Side-chain preferences of a minibinder against a DNA primase/polymerase domain protein

The starting design is a helical minibinder of 87 residues, modelled against the DNA primase/polymerase bifunctional N-terminal domain-containing protein of Promicromonospora. Its third and fourth helices lie across a site made of helix, strands and loops.

Target sequence: MDTTHELDPAPLEAVGRAASTHGTAEGALLLAAAGVPVFPCVQGGSRPLLPSGPRAASADPDRVASWWSRYPATNLAIPTGAASGLDVVEVYPDRSRSGISAVRLAMRAGLLPRPGLAISTPTGGLHLLFPRAPQTAQPSWDAPRSGLSFHGDSGHILLPPSLVLRADGVVARSQLVGPGNTSTGPVHAGALRRLVDPAPAQNGRPALAPTTALRPGQRRGHTADPRPVSPAGPQPMFRPDPGGPGRRPSEVVSL

Starting design: DDDDDDNFEFLRRVRRLLKEIEDDDDDGSSSKKRRNKIGLQRIRRFLFGGDINEDVLRELFKEVAKSRNPAIRFFFFEIVWDLFILK

In silico complex, binder last:
């Protein structure tokens, strides 16, 4: 039992409210008012608009309003991890890289709870949103063979109501698809990774899978005292956002 | 093989219902909204009573994500998520 480490529902609630707005400017201001830093992305895409990328993210309402006044039709993104209090599991859309089986495996192992929110991505995948346990450090990672990515520290995601213009000319939306769930909990990024992305087999044998003894969140009483994490880490630019990449496109949800 | 035929017909029924629901949003008829609700409940019963494989679940979710109606998206998401636990 950590002394003061309670899960904060406010970031999830703010994302849910932003998803219901009529445009990204309104969504950005709602997020900023809740203390969730935001940054603009190019219109119709997922590339950060500002030179500092996700490190420019801010919850200052004057700065956010200034950005959307100057760039009124831009897309909306947040940093993930400690900067927003949200971790995200991305489930890839492609049949060859679909994460559906990996999600099932993780849920049965107790490593993945029901998400706090679920967002369909413009490429037809999912972003599953979870609260970040306070004072923890969880790096982002990719597991493309299992069809999953984890967006934690130094990561970012595009949010509803953003729109992406795909290379085939089709407009696709980031959309909330799962209702709010207050019974969700955090994800142990390392344990999840070991389960869904085991080390390559040696001598043609599969690598050992993580045991069920590694249970995420089996006690919230972990006494690890992670150092405070700086907001909007200055680390890498967006990596695994599927909004514009050459992934197999999903069906467009408009018209 | 027999299961594949049932699953494809199920997906066809889902696609048809989703199209009817979008058309009904323009109409606003209360009798059509009740019919669509009944159709959704039948789909729920089929999903929990049938042998739905992961390919069908993936296709179902892709079709549902196209809907502009959040009640439809939430309805199917909850069913799909519960099926992950039950299977």
């Amino acid at each position: 039992m950590d002394t003061t480490h309670e899960l904060d529902p406010a970031p999830l609630e703010a994302v849910g409210r932003a998803a219901s707005t009529h445009g990204t400017a309104e969504g950005a201001l709602l997020l900023a008012a809740a203390g969730v830093p935001v940054f603009p992305c190019v219109q119709g895409g997922s590339r950060p608009l500002l030179p500092s990328g996700p490190r420019a993210a801010s919850a200052d309402p004057d700065r956010v309003a200034s950005w959307w006044s100057r760039y009124p039709a831009t897309n909306l993104a947040i940093p993930t991890g400690a900067a927003s209090g949200l971790d995200v599991v991305e489930v890839y859309p492609d049949r060859s890289r679909s994460g559906i089986s990996a999600v099932r495996l993780a849920m049965r192992a107790g490593l993945l709870p029901r998400p706090g929110l679920a967002i369909s991505t413009p490429t037809g995948g999912l972003h599953l949103l979870f609260p970040r346990a306070p004072q923890t450090a969880q790096p982002s990672w990719d597991a493309p063979r299992s069809g999953l990515s984890f967006h934690g520290d130094s990561g970012h995601i595009l949010l509803p109501p953003s729109l992406v213009l795909r290379a085939d000319g089709v407009v696709a939306r980031s959309q909330l698809v799962g209702p709010g769930n207050t019974s969700t909990g955090p994800v142990h990024a390392g344990a999840l990774r070991r389960l869904v992305d085991p080390a390559p087999a040696q001598n043609g044998r599969p690598a050992l899978a993580p045991t069920t003894a590694l249970r995420p969140g089996q006690r919230r009483g972990h006494t690890a005292d992670p150092r405070p994490v700086s907001p909007a880490g200055p680390q890498p630019m967006f990596r695994p956002d599927p909004g514009g990449p050459g992934r197999r496109p999903s069906e467009v949800v408009s018209l | 093989d027999d299961d594949d035929d049932d699953n494809f017909e199920f997906l066809r029924r889902v696609r048809r219902l989703l199209k009817e629901i979008e058309d009904d949003d323009d109409d606003g008829s209360s009798s059509k909204k009740r019919r669509n609700k009944i159709g959704l409940q039948r789909i729920r019963r089929f999903l929990f009573g049938g042998d739905i494989n992961e390919d069908v679940l993936r296709e179902l979710f892709k079709e549902v994500a196209k809907s502009r109606n959040p009640a439809i998206r939430f309805f199917f998401f909850e069913i799909v998520w519960d099926l992950f636990i039950l299977k």

Along the binder's fourth helix, Arg73, Phe74 and Phe77 cover the target's stretch from Gln175 to Pro179, while Trp81, Phe84 and Ile85 meet the target helix around Met107. The third helix sets Phe61 against the target's Leu126 and Val177, and carries charged side chains near the target's Arg95. All structures and effects on binding described here come from computation, not experiment.

The first variant, K66L, replaces a third-helix lysine that has no steady contact with the target. It is predicted to bind worse. No reliable pose emerges, and the contacts do not explain the loss.

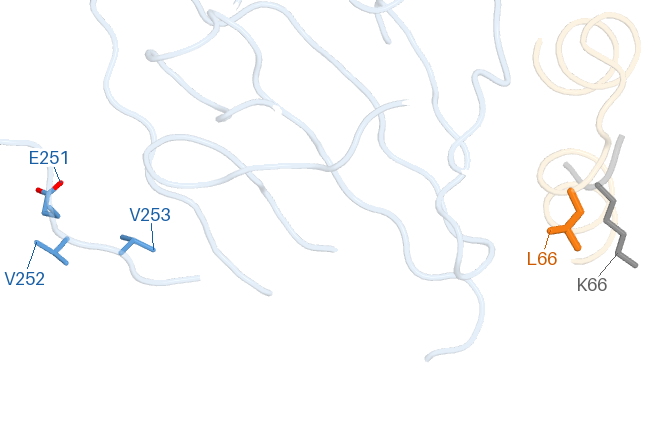
K66L with the target's Glu251, Val252 and Val253, showing the old side chain in gray, the new one in orange and target residues in blue. Dashes in these pictures mark polar contacts in a single prediction; some don't hold up in repeat predictions, and the text doesn't count them.

P70Q/E78D alters the fourth helix, where Pro70 has no steady partner and Glu78 rests on the target's Pro179. The pair is predicted to bind better and becomes the best design so far. Gln70 grazes the target's Leu176, and Asp78 forms a salt bridge with its Arg114. The shorter acid may position its charge more favorably, although neither mutation is tested alone.

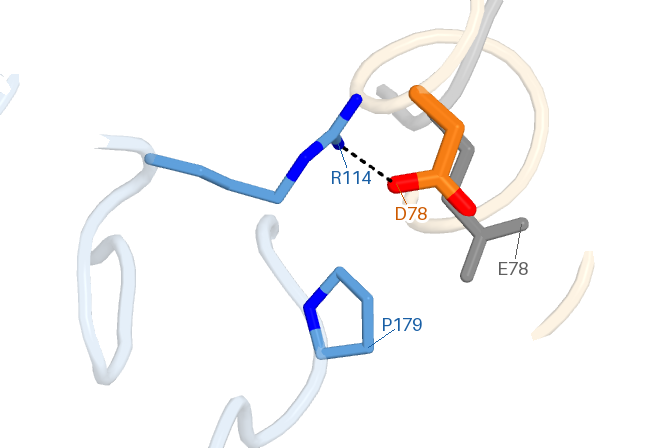
E78D with the target's Arg114 and Pro179.

A65L enlarges a third-helix alanine whose backbone hydrogen-bonds to the target's Gln175. Predicted binding is worse, so alanine stays. Leu65 reaches the target's Val177, but the binder shifts and loses contacts with the target's Ile100, Val103 and Pro115. Leucine is probably too bulky to fit without displacing the helix.

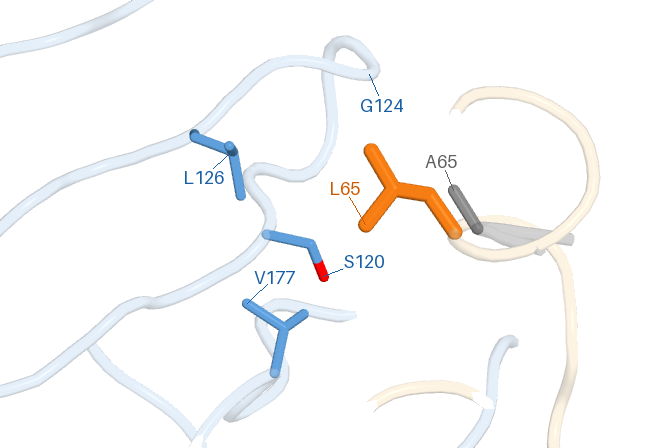
A65L near the target's Ser120, Leu126 and Val177, with the old binder laid onto the new pose.

K66L/A71R/R73K/F84W changes two residues without steady contacts, Lys66 and Ala71, and two at the interface. Arg73 lies against the target's Gln175 and Val177 and hydrogen-bonds to the backbone of its Leu176; Phe84 covers the target's Ile100, Val103, Arg104 and Met107. This variant is predicted to bind far worse. It cannot be placed with confidence, and the blame cannot be assigned to any one mutation.

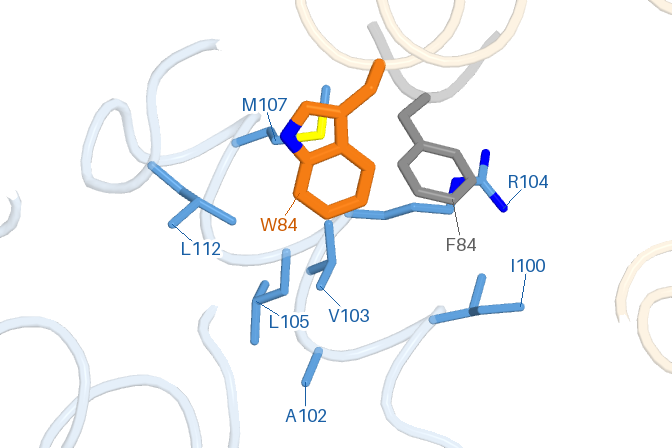
F84W laid onto the earlier pose, beside the target's Ile100, Val103, Arg104 and Met107.

R73L changes only the arginine that lies along the target's strand at Gln175 to Val177. It is predicted to bind far worse, with no dependable pose. Leucine offers a nonpolar surface but cannot donate a side-chain hydrogen bond, which suggests that arginine's reach to the target's Leu176 backbone matters.

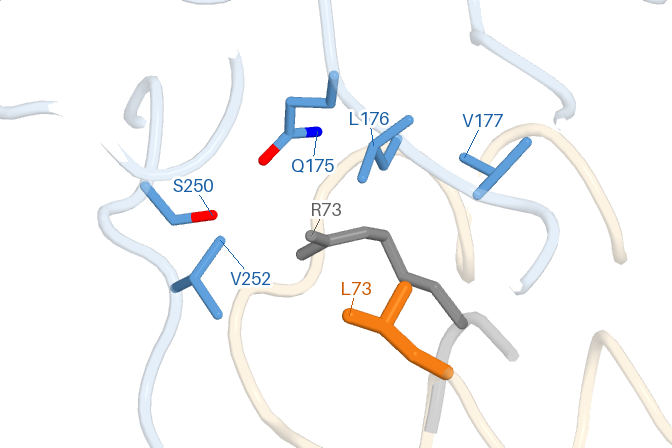
R73L laid onto the earlier pose, beside the target's Gln175, Leu176 and Val177.

K66Y/R73N puts tyrosine at the unengaged Lys66 and asparagine in place of the same strand-bound arginine. The prediction is again far worse binding, and the pose is uncertain. Asparagine can donate hydrogen bonds but may be too short to make this one; the tyrosine could also contribute.

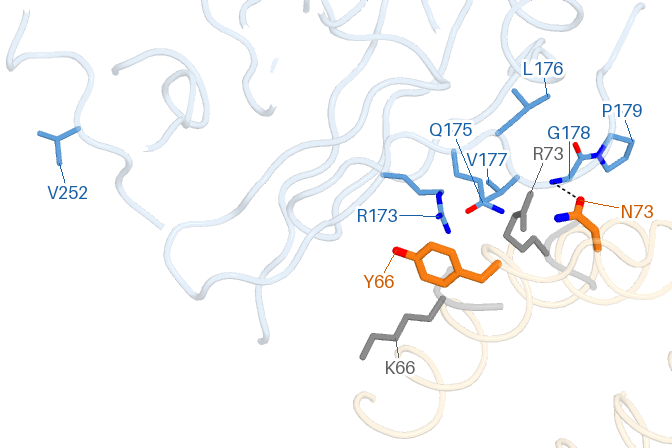
R73N and K66Y with the target's Arg173 and Gln175 to Pro179.

In R58E/Q70K, the residues replaced are Arg58, hydrogen-bonded to the target's Ser98, and Gln70, in light contact with its Leu176. The variant is predicted to bind worse and is set aside. Glu58 only brushes the target's Pro93 and Ser98, while Lys70 hydrogen-bonds to its Ser20. The new bond may not repay the lost one, and an acid may sit poorly near the target's Asp94.

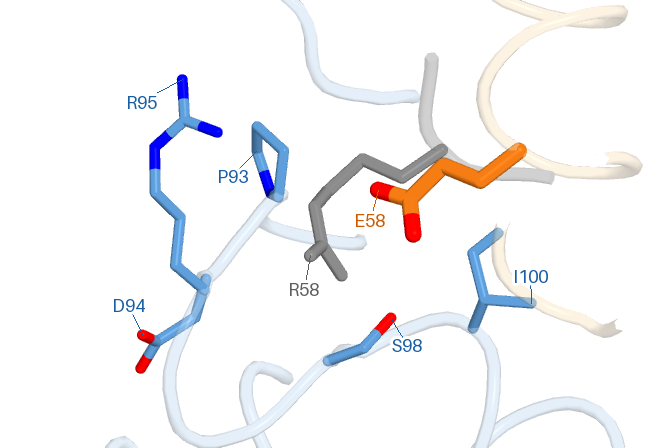
R58E with the target's Pro93, Asp94, Arg95, Ser98 and Ile100.

F77E puts an acid in place of a ring that rests on the target's Pro115, Ala118, Val177 and Gly178. Binding is predicted to be far worse, and no trustworthy pose results. This largely nonpolar patch probably offers a carboxylate nothing to compensate for the water it must shed.

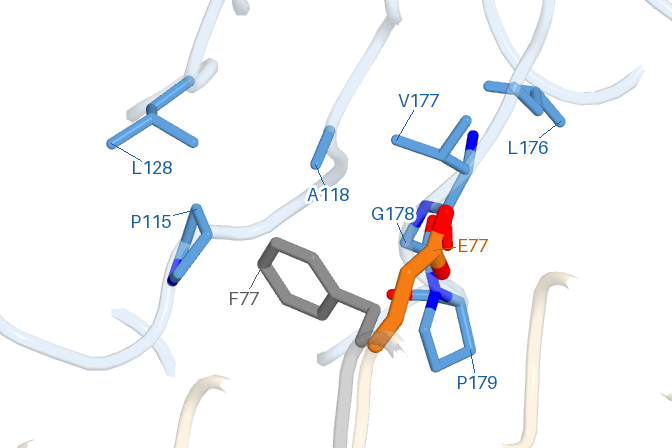
F77E laid onto the earlier pose, among the target's Pro115, Ala118, Val177 and Gly178.

E54D/A65L/A71G/R73E shortens Glu54, which touches the target's Ile100 and hydrogen-bonds to its Ser101. It also replaces the unengaged Ala71, along with Ala65 and Arg73, which bond to the target's Gln175 and Leu176 respectively. The combination is predicted to bind far worse and has no reliable placement. The harm seen earlier from A65L and from removing Arg73 could account for this, leaving the other two mutations unjudged.

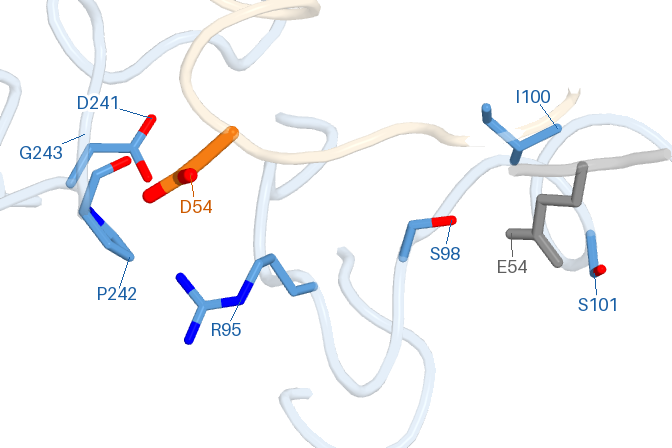
E54D laid onto the earlier pose, near the target's Arg95, Ser98, Ile100 and Ser101.

S67I, made on the design that still carries only P70Q/E78D, changes a loop serine that skims the target's Gln175. It is predicted to bind better and is carried forward. Ile67 makes the same faint contact, but elsewhere the binder's Val64 meets the target's Val177, Asp78 meets its Pro179, and the Phe84 backbone bonds to its Arg104. Arg58 lets go of the target's Ser98, and Phe77 of its Pro115. The benefit seems indirect, perhaps because a branched residue in the loop adjusts how the two helices sit.

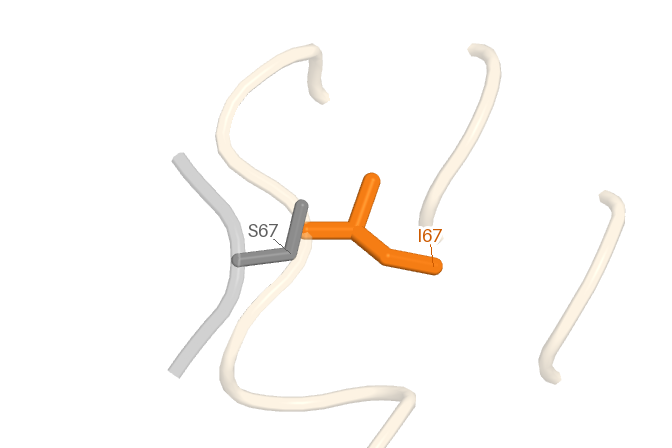
S67I, with no target residue close enough to be drawn.

F84L trims the ring lying on the target's Ile100, Val103, Arg104 and Met107. This variant is predicted to bind far better and becomes the best design so far. Leu84 gives up Val103 but keeps the other contacts, including the backbone bond. The binder's Glu54 now leans on the target's Arg104, and its Asp4 pairs with the target's Arg95. A smaller nonpolar side chain plausibly lets the binder settle more comfortably against this helix.

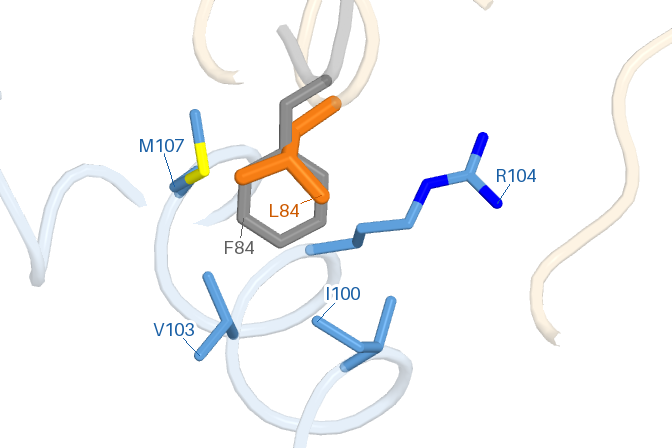
F84L with the target's Ile100, Val103, Arg104 and Met107.

A65P returns to the alanine whose backbone bonds to the target's Gln175. Predicted binding is essentially unchanged, and the variant is not kept. Pro65 rests on the target's Ser120, but the binder's Asp4 loses its salt bridge and Glu54 its packing, so gains and losses may cancel.

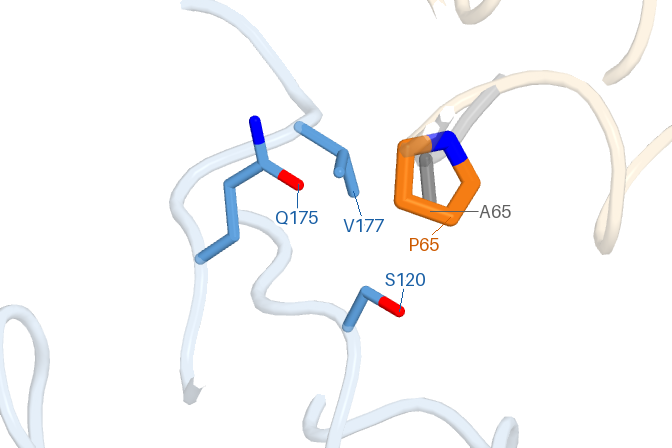
A65P with the target's Ser120, Gln175 and Val177.

F74L/F77L/D78Y/W81F rewrites much of the fourth helix's contact face. Phe74 spans the target's Leu176 to Pro179, and Phe77 covers its Ala118, Val177 and Gly178. Asp78 engages the target's Arg114 and Pro179, while Trp81 sits among its Met107, Arg114, Pro115 and Leu128. The variant is predicted to bind far worse, without a credible pose. Smaller side chains probably underfill the site, and tyrosine cannot keep the salt bridge, but these effects are not separated.

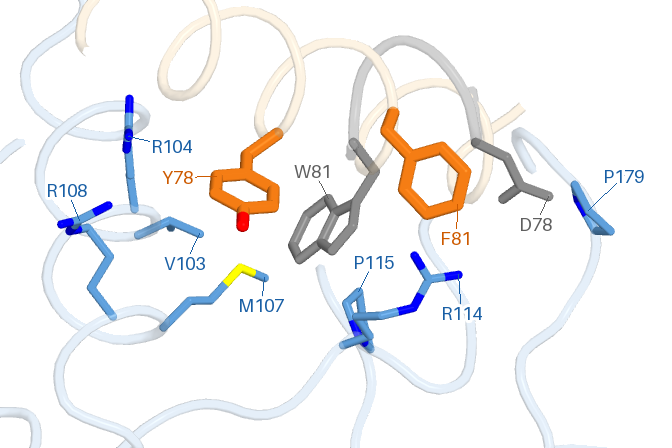
W81F and D78Y with the target's Val103, Met107, Arg114, Pro115 and Pro179.

R58Q neutralizes an arginine that now lies against the target's like-charged Arg95. It is predicted to bind about as well as the best design so far, which stays in place. Gln58 touches the target's Ile100 and hydrogen-bonds to its Ser98 and the backbone of its Pro93. The loss of the bond between the binder's Ala65 and the target's Gln175 may offset these gains.

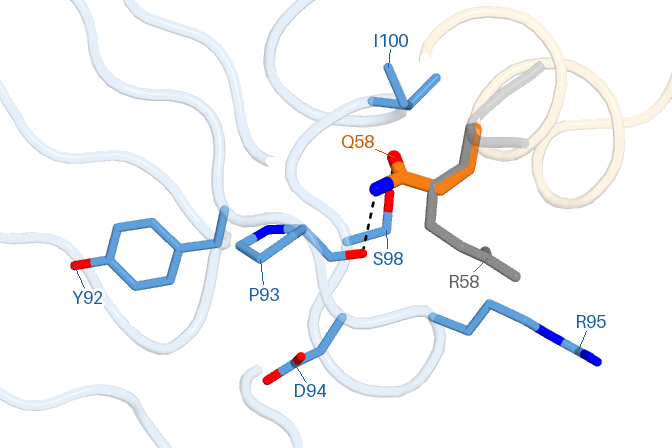
R58Q with the target's Pro93, Arg95, Ser98 and Ile100.

D25P/F61M/K62E/A65P changes a loop aspartate without steady contacts and three third-helix residues. Phe61 touches the target's Ile100 and Leu126, Lys62 bonds to the backbone of its Pro93, and Ala65 bonds to its Gln175. Together the mutations are predicted to bind better, and all are kept. Pro25 has no steady partner, Met61 retains the target's Leu126, and Pro65 meets its Ser120 while preserving the Gln175 bond. However, Glu62 sits near the target's like-charged Asp94, Glu54 leaves its Ile100, and the salt bridges to its Arg95 disappear. The contacts do not clearly explain the gain; since A65P alone is neutral, the other mutations or their combination presumably matter.

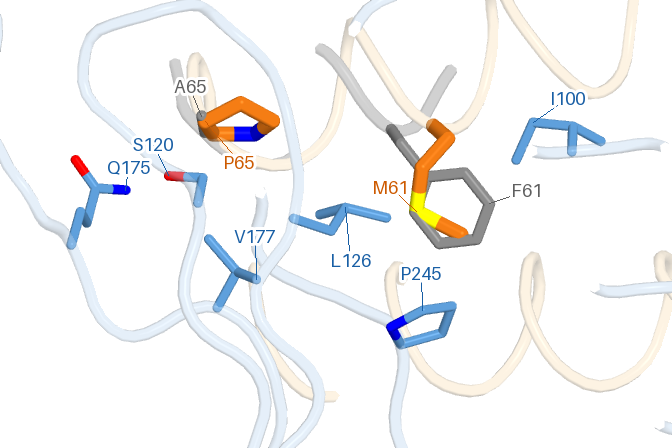
A65P and F61M with the target's Ile100, Ser120, Leu126, Gln175 and Val177.

This variant is the best design overall. It carries D25P/F61M/K62E/A65P/S67I/P70Q/E78D/F84L, has a confidently modelled interface, and is predicted to bind far better than the starting design.

Final design: DDDDDDNFEFLRRVRRLLKEIEDDPDDGSSSKKRRNKIGLQRIRRFLFGGDINEDVLRELMEEVPKIRNQAIRFFFFDIVWDLLILK

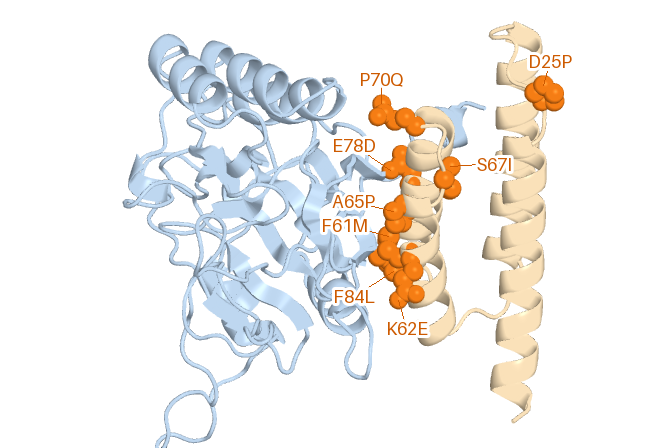
The final complex, with the target in pale blue, the binder in pale orange and side chains that differ from the start as orange spheres.

Against this target, the predictions favor a binder whose fourth helix carries the interface. Arg73 supplies a long hydrogen-bond donor for the target's Leu176 backbone. Phe74, Phe77 and Trp81 supply large nonpolar surfaces reaching from the target's Val177 to its Met107, although only Phe77 is tested alone. At binder position 84, leucine is strongly preferred to phenylalanine. Aspartates at 78 and 82 suit the neighborhood of the target's Arg114, with Asp82 holding the salt bridge in the final model. In support, the predictions favor a compact alanine or proline at binder position 65 and isoleucine at 67, and accept methionine at 61. They argue against replacing Arg73, putting an acid at 77, shrinking the aromatic residues together while removing Asp78, and placing leucine at 65 or 66.